Designing a minibinder against a TetR family regulator

The starting design is a 65-residue helical minibinder, modelled with its first two helices lying against a largely helical, nonpolar surface of a bacterial TetR family transcriptional regulator. Every structure and outcome here is computed, and none is measured.

Target sequence: MTSRAGSEPSTPSRRQQILDIAADLFAHRGFHGVSVADLGAACGISGPALYKHFPSKDAVLAEMLVTISERLLAEGTARVQSSSDAVSAIEALVEWHIEFALEHRALIVVQDRDWSSLPDAARERVRSLQREYVDVWADQLKRAHRGLHTDRARAMAHAAFGLLNSTPHSGLIPDRQMHDLLREMALGALRPPGPAGTGTSWGADRVEA

Starting binder: SNAPFSADDIRRFLAAFRRFKRVLKELGGSDEELRKFLSRMGFLYQFALELGDPEVIQEARDVMR

The binder's first helix sets Phe13, Phe17 and Phe20 against a target patch that includes Ala159, Leu163 and Met185, while its second helix runs past the target's His158, Ser166 and His169. Throughout, residues numbered above 100 belong to the target and the rest to the binder. Each trial mutates the running best, initially this design.

Arg12, in the first helix, rests against the target's Ala189. Is R12F a gain or a loss for binding, in your view?

Result: A predicted loss, so Arg12 stays. The variant cannot be placed reliably on the target, which leaves the cause unclear.

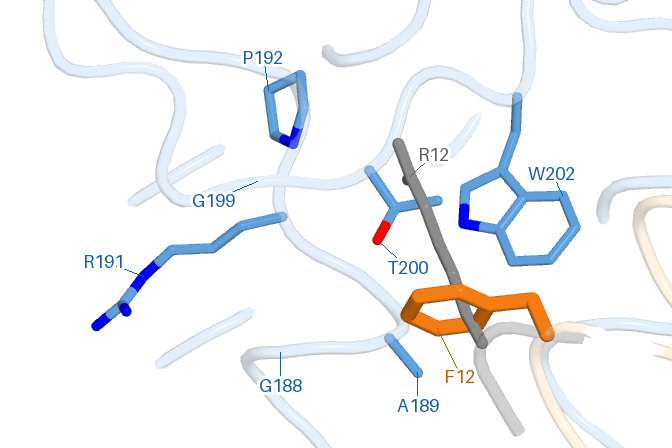
R12F near target Ala189 and Arg191, with the old side chain gray, the new one orange and target residues blue. Throughout, dashed lines are the polar contacts of just the one model drawn; only those that persist from model to model count as bonds in the text.

Phe37, in the second helix, lies against the target's Ser166. Following F37L, how does the binder compare with the running best?

Result: It is predicted to bind comparably, and Phe37 is retained. Leucine only grazes Ser166 and His169, suggesting that the ring is not essential.

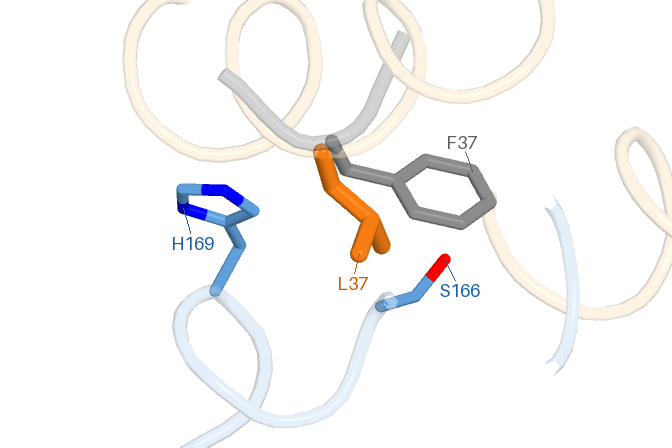
F37L beside target Ser166 and His169.

Glu55, in the third helix, has no consistent contact with the target. Would E55K help or hurt the interaction?

Result: It is predicted to hurt and is dropped. No dependable bound arrangement emerges, and contacts do not explain the cost of this charge reversal.

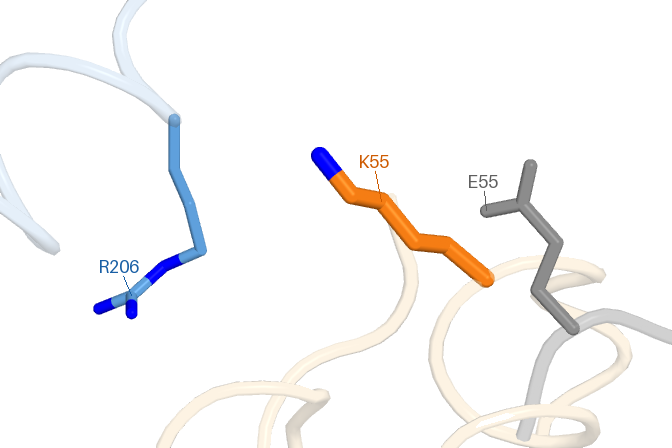
E55K with target Arg206.

Arg40, in the second helix, forms a salt bridge with the target's Asp112 and touches Gly162, Asn165 and Ser166. By your best estimate, does R40Y strengthen, weaken or preserve binding?

Result: It weakens predicted binding, so Arg40 stays. Tyrosine may fail to compensate for the salt bridge, though the variant's placement is too uncertain to tell.

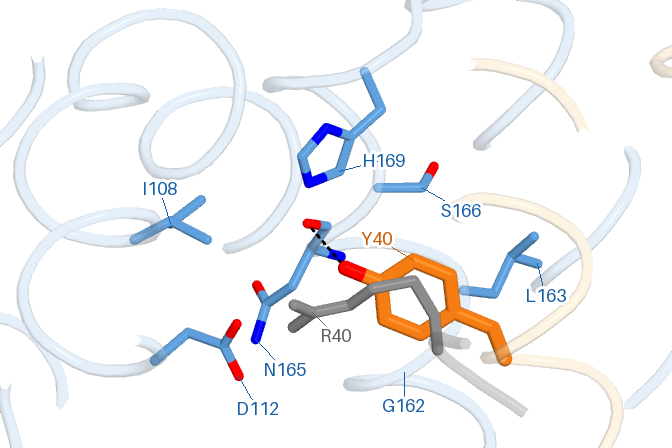
R40Y among target Asp112, Asn165 and Ser166.

Val23, in the first helix, meets the target's Leu181. Would you call V23M a gain or a loss?

Result: A loss in the prediction, so Val23 stays. The longer methionine may be hard to accommodate, but there is no trustworthy model of its contacts.

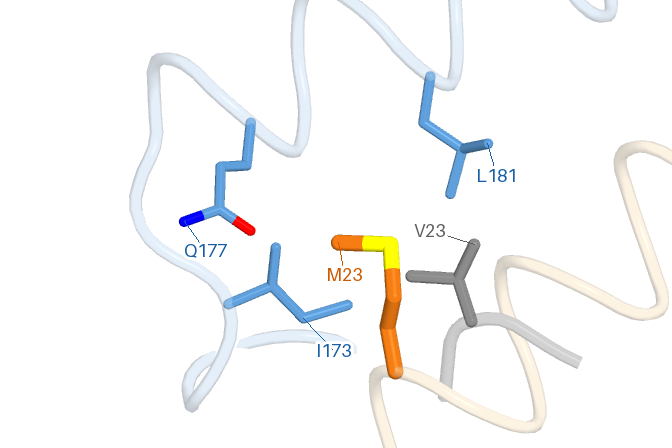
V23M near target Ile173 and Leu181.

Pro4, in the opening loop, touches the target's Asp151. In the first helix, Ala15 has no regular partner, Phe17 meets Gly162 and Leu163, and Arg19 meets Met185. Following P4W/A15Y/F17Q/R19V, how does the binder compare?

Result: It is predicted to bind worse, and the set is discarded. Its position on the target is unresolved. Polar glutamine may suit Leu163 poorly, but no single mutation can be blamed.

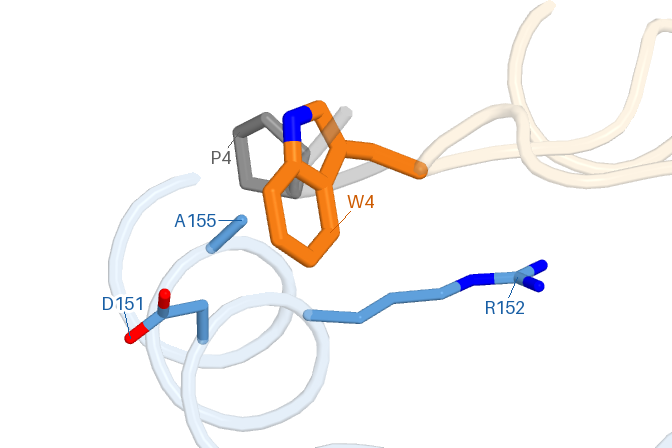
P4W near target Asp151, Arg152 and Ala155.

Phe5, in the opening loop, covers the target's Ala155, Met156 and Ala159. Would F5L help or hurt?

Result: It is predicted to help greatly, and this variant becomes the running best. Leu5 keeps the Ala155 and Met156 contacts. Elsewhere, Arg19 reaches Leu181, Arg40 gains a hydrogen bond to His169, and Pro4 leaves Asp151. The smaller side chain may let the binder settle more comfortably.

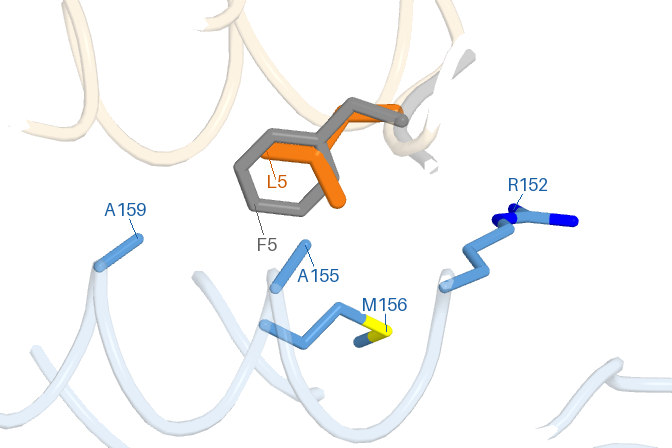
F5L against target Ala155, Met156 and Ala159.

Ser6, next along the loop, brushes the target's Arg152. Do you expect S6T to strengthen, weaken or preserve binding?

Result: It strengthens computed binding and is carried forward. Thr6 still only brushes Arg152, while Phe17 loses contact with Gly162 and Phe20 with Ser166. These changes offer no clear explanation.

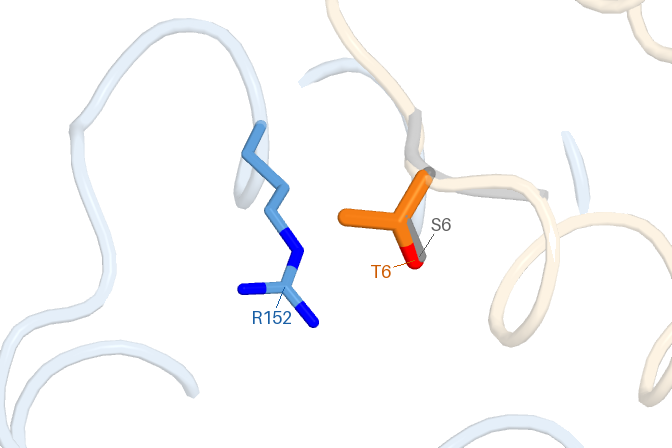
S6T beside target Arg152.

Arg40 now pairs with the target's Asp112 and lies along Asn165, Ser166 and His169. Is R40H a gain or a loss, in your view?

Result: Seemingly neither; the prediction is a wash, and Arg40 remains. His40 loses the salt bridge but keeps the other contacts, touches Gly162 and hydrogen-bonds to His169, which may balance the loss.

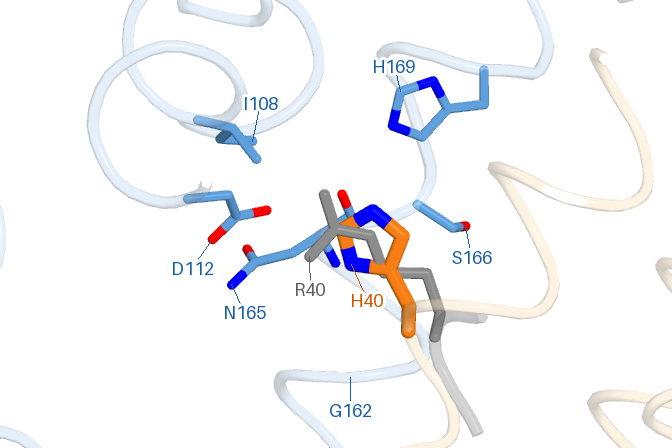
R40H among target Asp112, Gly162 and His169.

Phe43, in the second helix, leans on the target's His158. Following F43Q, how does the binder compare with the running best?

Result: It is predicted to bind better, so F43Q is kept. Gln43 hardly reaches His158, so added contact is not the explanation. Perhaps this spot suits a polar side chain more than a bulky ring.

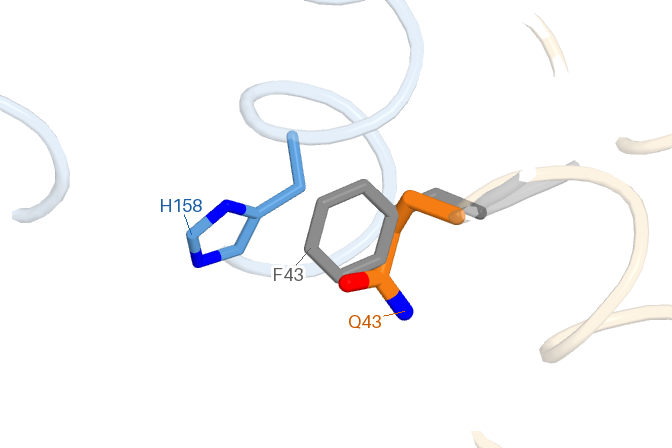
F43Q beside target His158.

Val23 now sits against the target's Ile173 and Leu181. Would V23K help or hurt?

Result: It hurts predicted binding, and valine stays. Lys23 touches Leu181 and forms a salt bridge with Glu184, but the binder shifts, taking Phe13 from Leu190 to Leu163 and Ala16 from Leu163 to Ala189. As with methionine, a long side chain may fit poorly here.

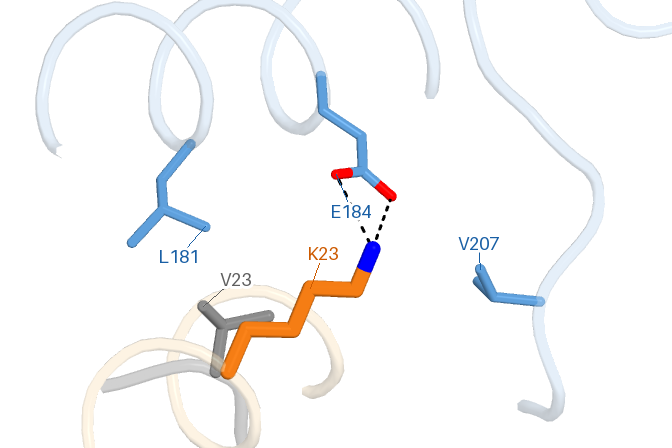
V23K near target Leu181 and Glu184, with the old binder laid onto the new pose.

Pro4 now touches the target's Ala155, while Arg19 pairs with Glu184 and meets Met185. In the second helix, Lys36 contacts His169, and Phe47 contacts Ala155 and His158. By your estimate, does P4E/R19V/K36Y/F47W strengthen, weaken or preserve binding?

Result: It weakens modelled binding and is set aside. Glu4 skims Asp151 and Arg152, Val19 keeps only Met185, Tyr36 meets Pro168 and His169, and Trp47 meets Ala155 and Ala159. Losing the Glu184 salt bridge and Arg12's hydrogen bond to the Arg191 backbone may matter, though the mutations cannot be judged separately.

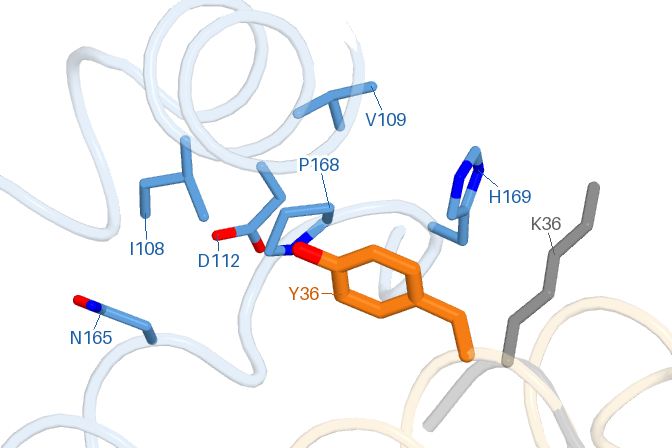
K36Y near target Pro168 and His169.

Pro4 still touches Ala155, and Arg40 keeps Asp112, Asn165, Ser166 and His169. Phe20 nestles among the target's Leu163, Ile173, Met178, Leu181, Leu182 and Met185, while Gly29, in the loop after the first helix, grazes Leu172. Is P4S/F20L/G29A/R40F a gain or a loss?

Result: A predicted gain, and all four mutations are carried forward. Ser4 lightly contacts Asp151, Arg152 and Ala155, Leu20 keeps Leu181 and Met185, and Ala29 grazes Leu172. Phe40 lies against Ile108, Asn165 and Ser166. Nonpolar contact with Ile108 may offset the lost salt bridge, but the credit belongs to the set.

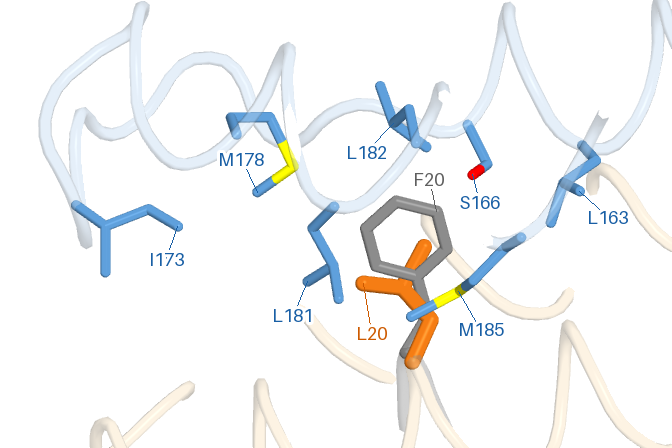
F20L among target Leu163, Leu181 and Met185.

Leu27, late in the first helix, rests on the target's Ile173. Following L27A, how does the binder compare?

Result: It is expected to bind comparably, and Leu27 is retained. Alanine only just reaches Leu172 and Ile173, suggesting that close contact here adds little.

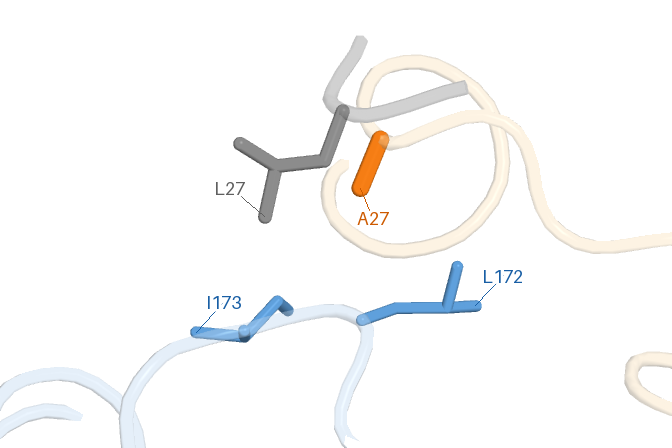
L27A beside target Leu172 and Ile173.

Leu5, in the opening loop, lies against the target's Ala155 and Met156. Would L5W help or hurt?

Result: It is predicted to hurt badly, so Leu5 stays. Trp5 keeps both partners, contacts Arg152 and hydrogen-bonds to its backbone, but Phe40 loses Asn165 and Phe47 loses His158. The large ring may disturb the seating of the second helix, consistent with leucine also outperforming phenylalanine.

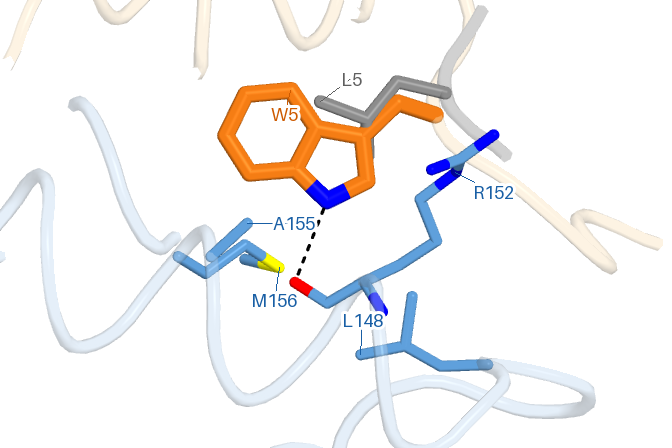
L5W near target Arg152, Ala155 and Met156, with the old binder laid onto the new pose.

The best design overall carries P4S/F5L/S6T/F20L/G29A/R40F/F43Q. It is predicted to bind far better than the start, with a confidently modelled interface.

Final binder: SNASLTADDIRRFLAAFRRLKRVLKELGASDEELRKFLSFMGQLYQFALELGDPEVIQEARDVMR

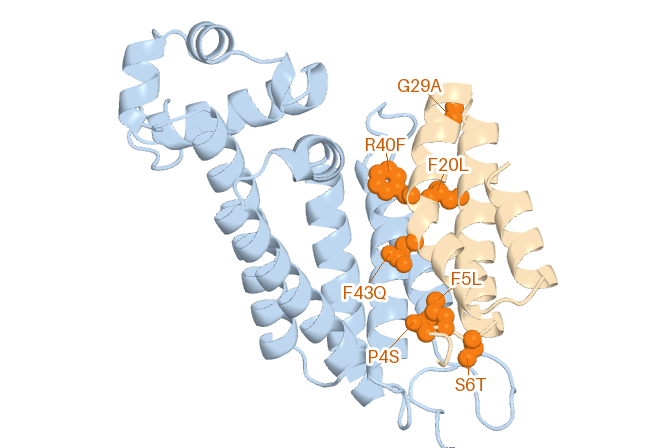
The final complex, with the target pale blue, the binder pale orange and side chains that differ from the start as orange spheres.

Against this target, the predictions favor a nonpolar binder face: Phe13 on the target's Ala159, Ala160, Ala189 and Leu190, Ala16 and Phe17 on Leu163, Leu20 and a compact Val23 on Leu181, and Phe47 on Ala155 and His158. The clearest preference is for leucine over an aromatic ring at position 5. Polar contacts accompany this face, with Asp9 pairing with the target's Arg152, Arg19 with Glu184, and Arg12 hydrogen-bonding to the backbone of Ala189 and Arg191.

The predictions also favor threonine at position 6 and glutamine at 43. Position 40 can do without its salt bridge, accepting histidine or, alongside other mutations, phenylalanine, although tyrosine fares worse in the starting design. They argue against long side chains at 23, phenylalanine at 12, lysine at 55 and, above all, tryptophan at 5. An added salt bridge or hydrogen bond may not repay disturbing the rest of the interface.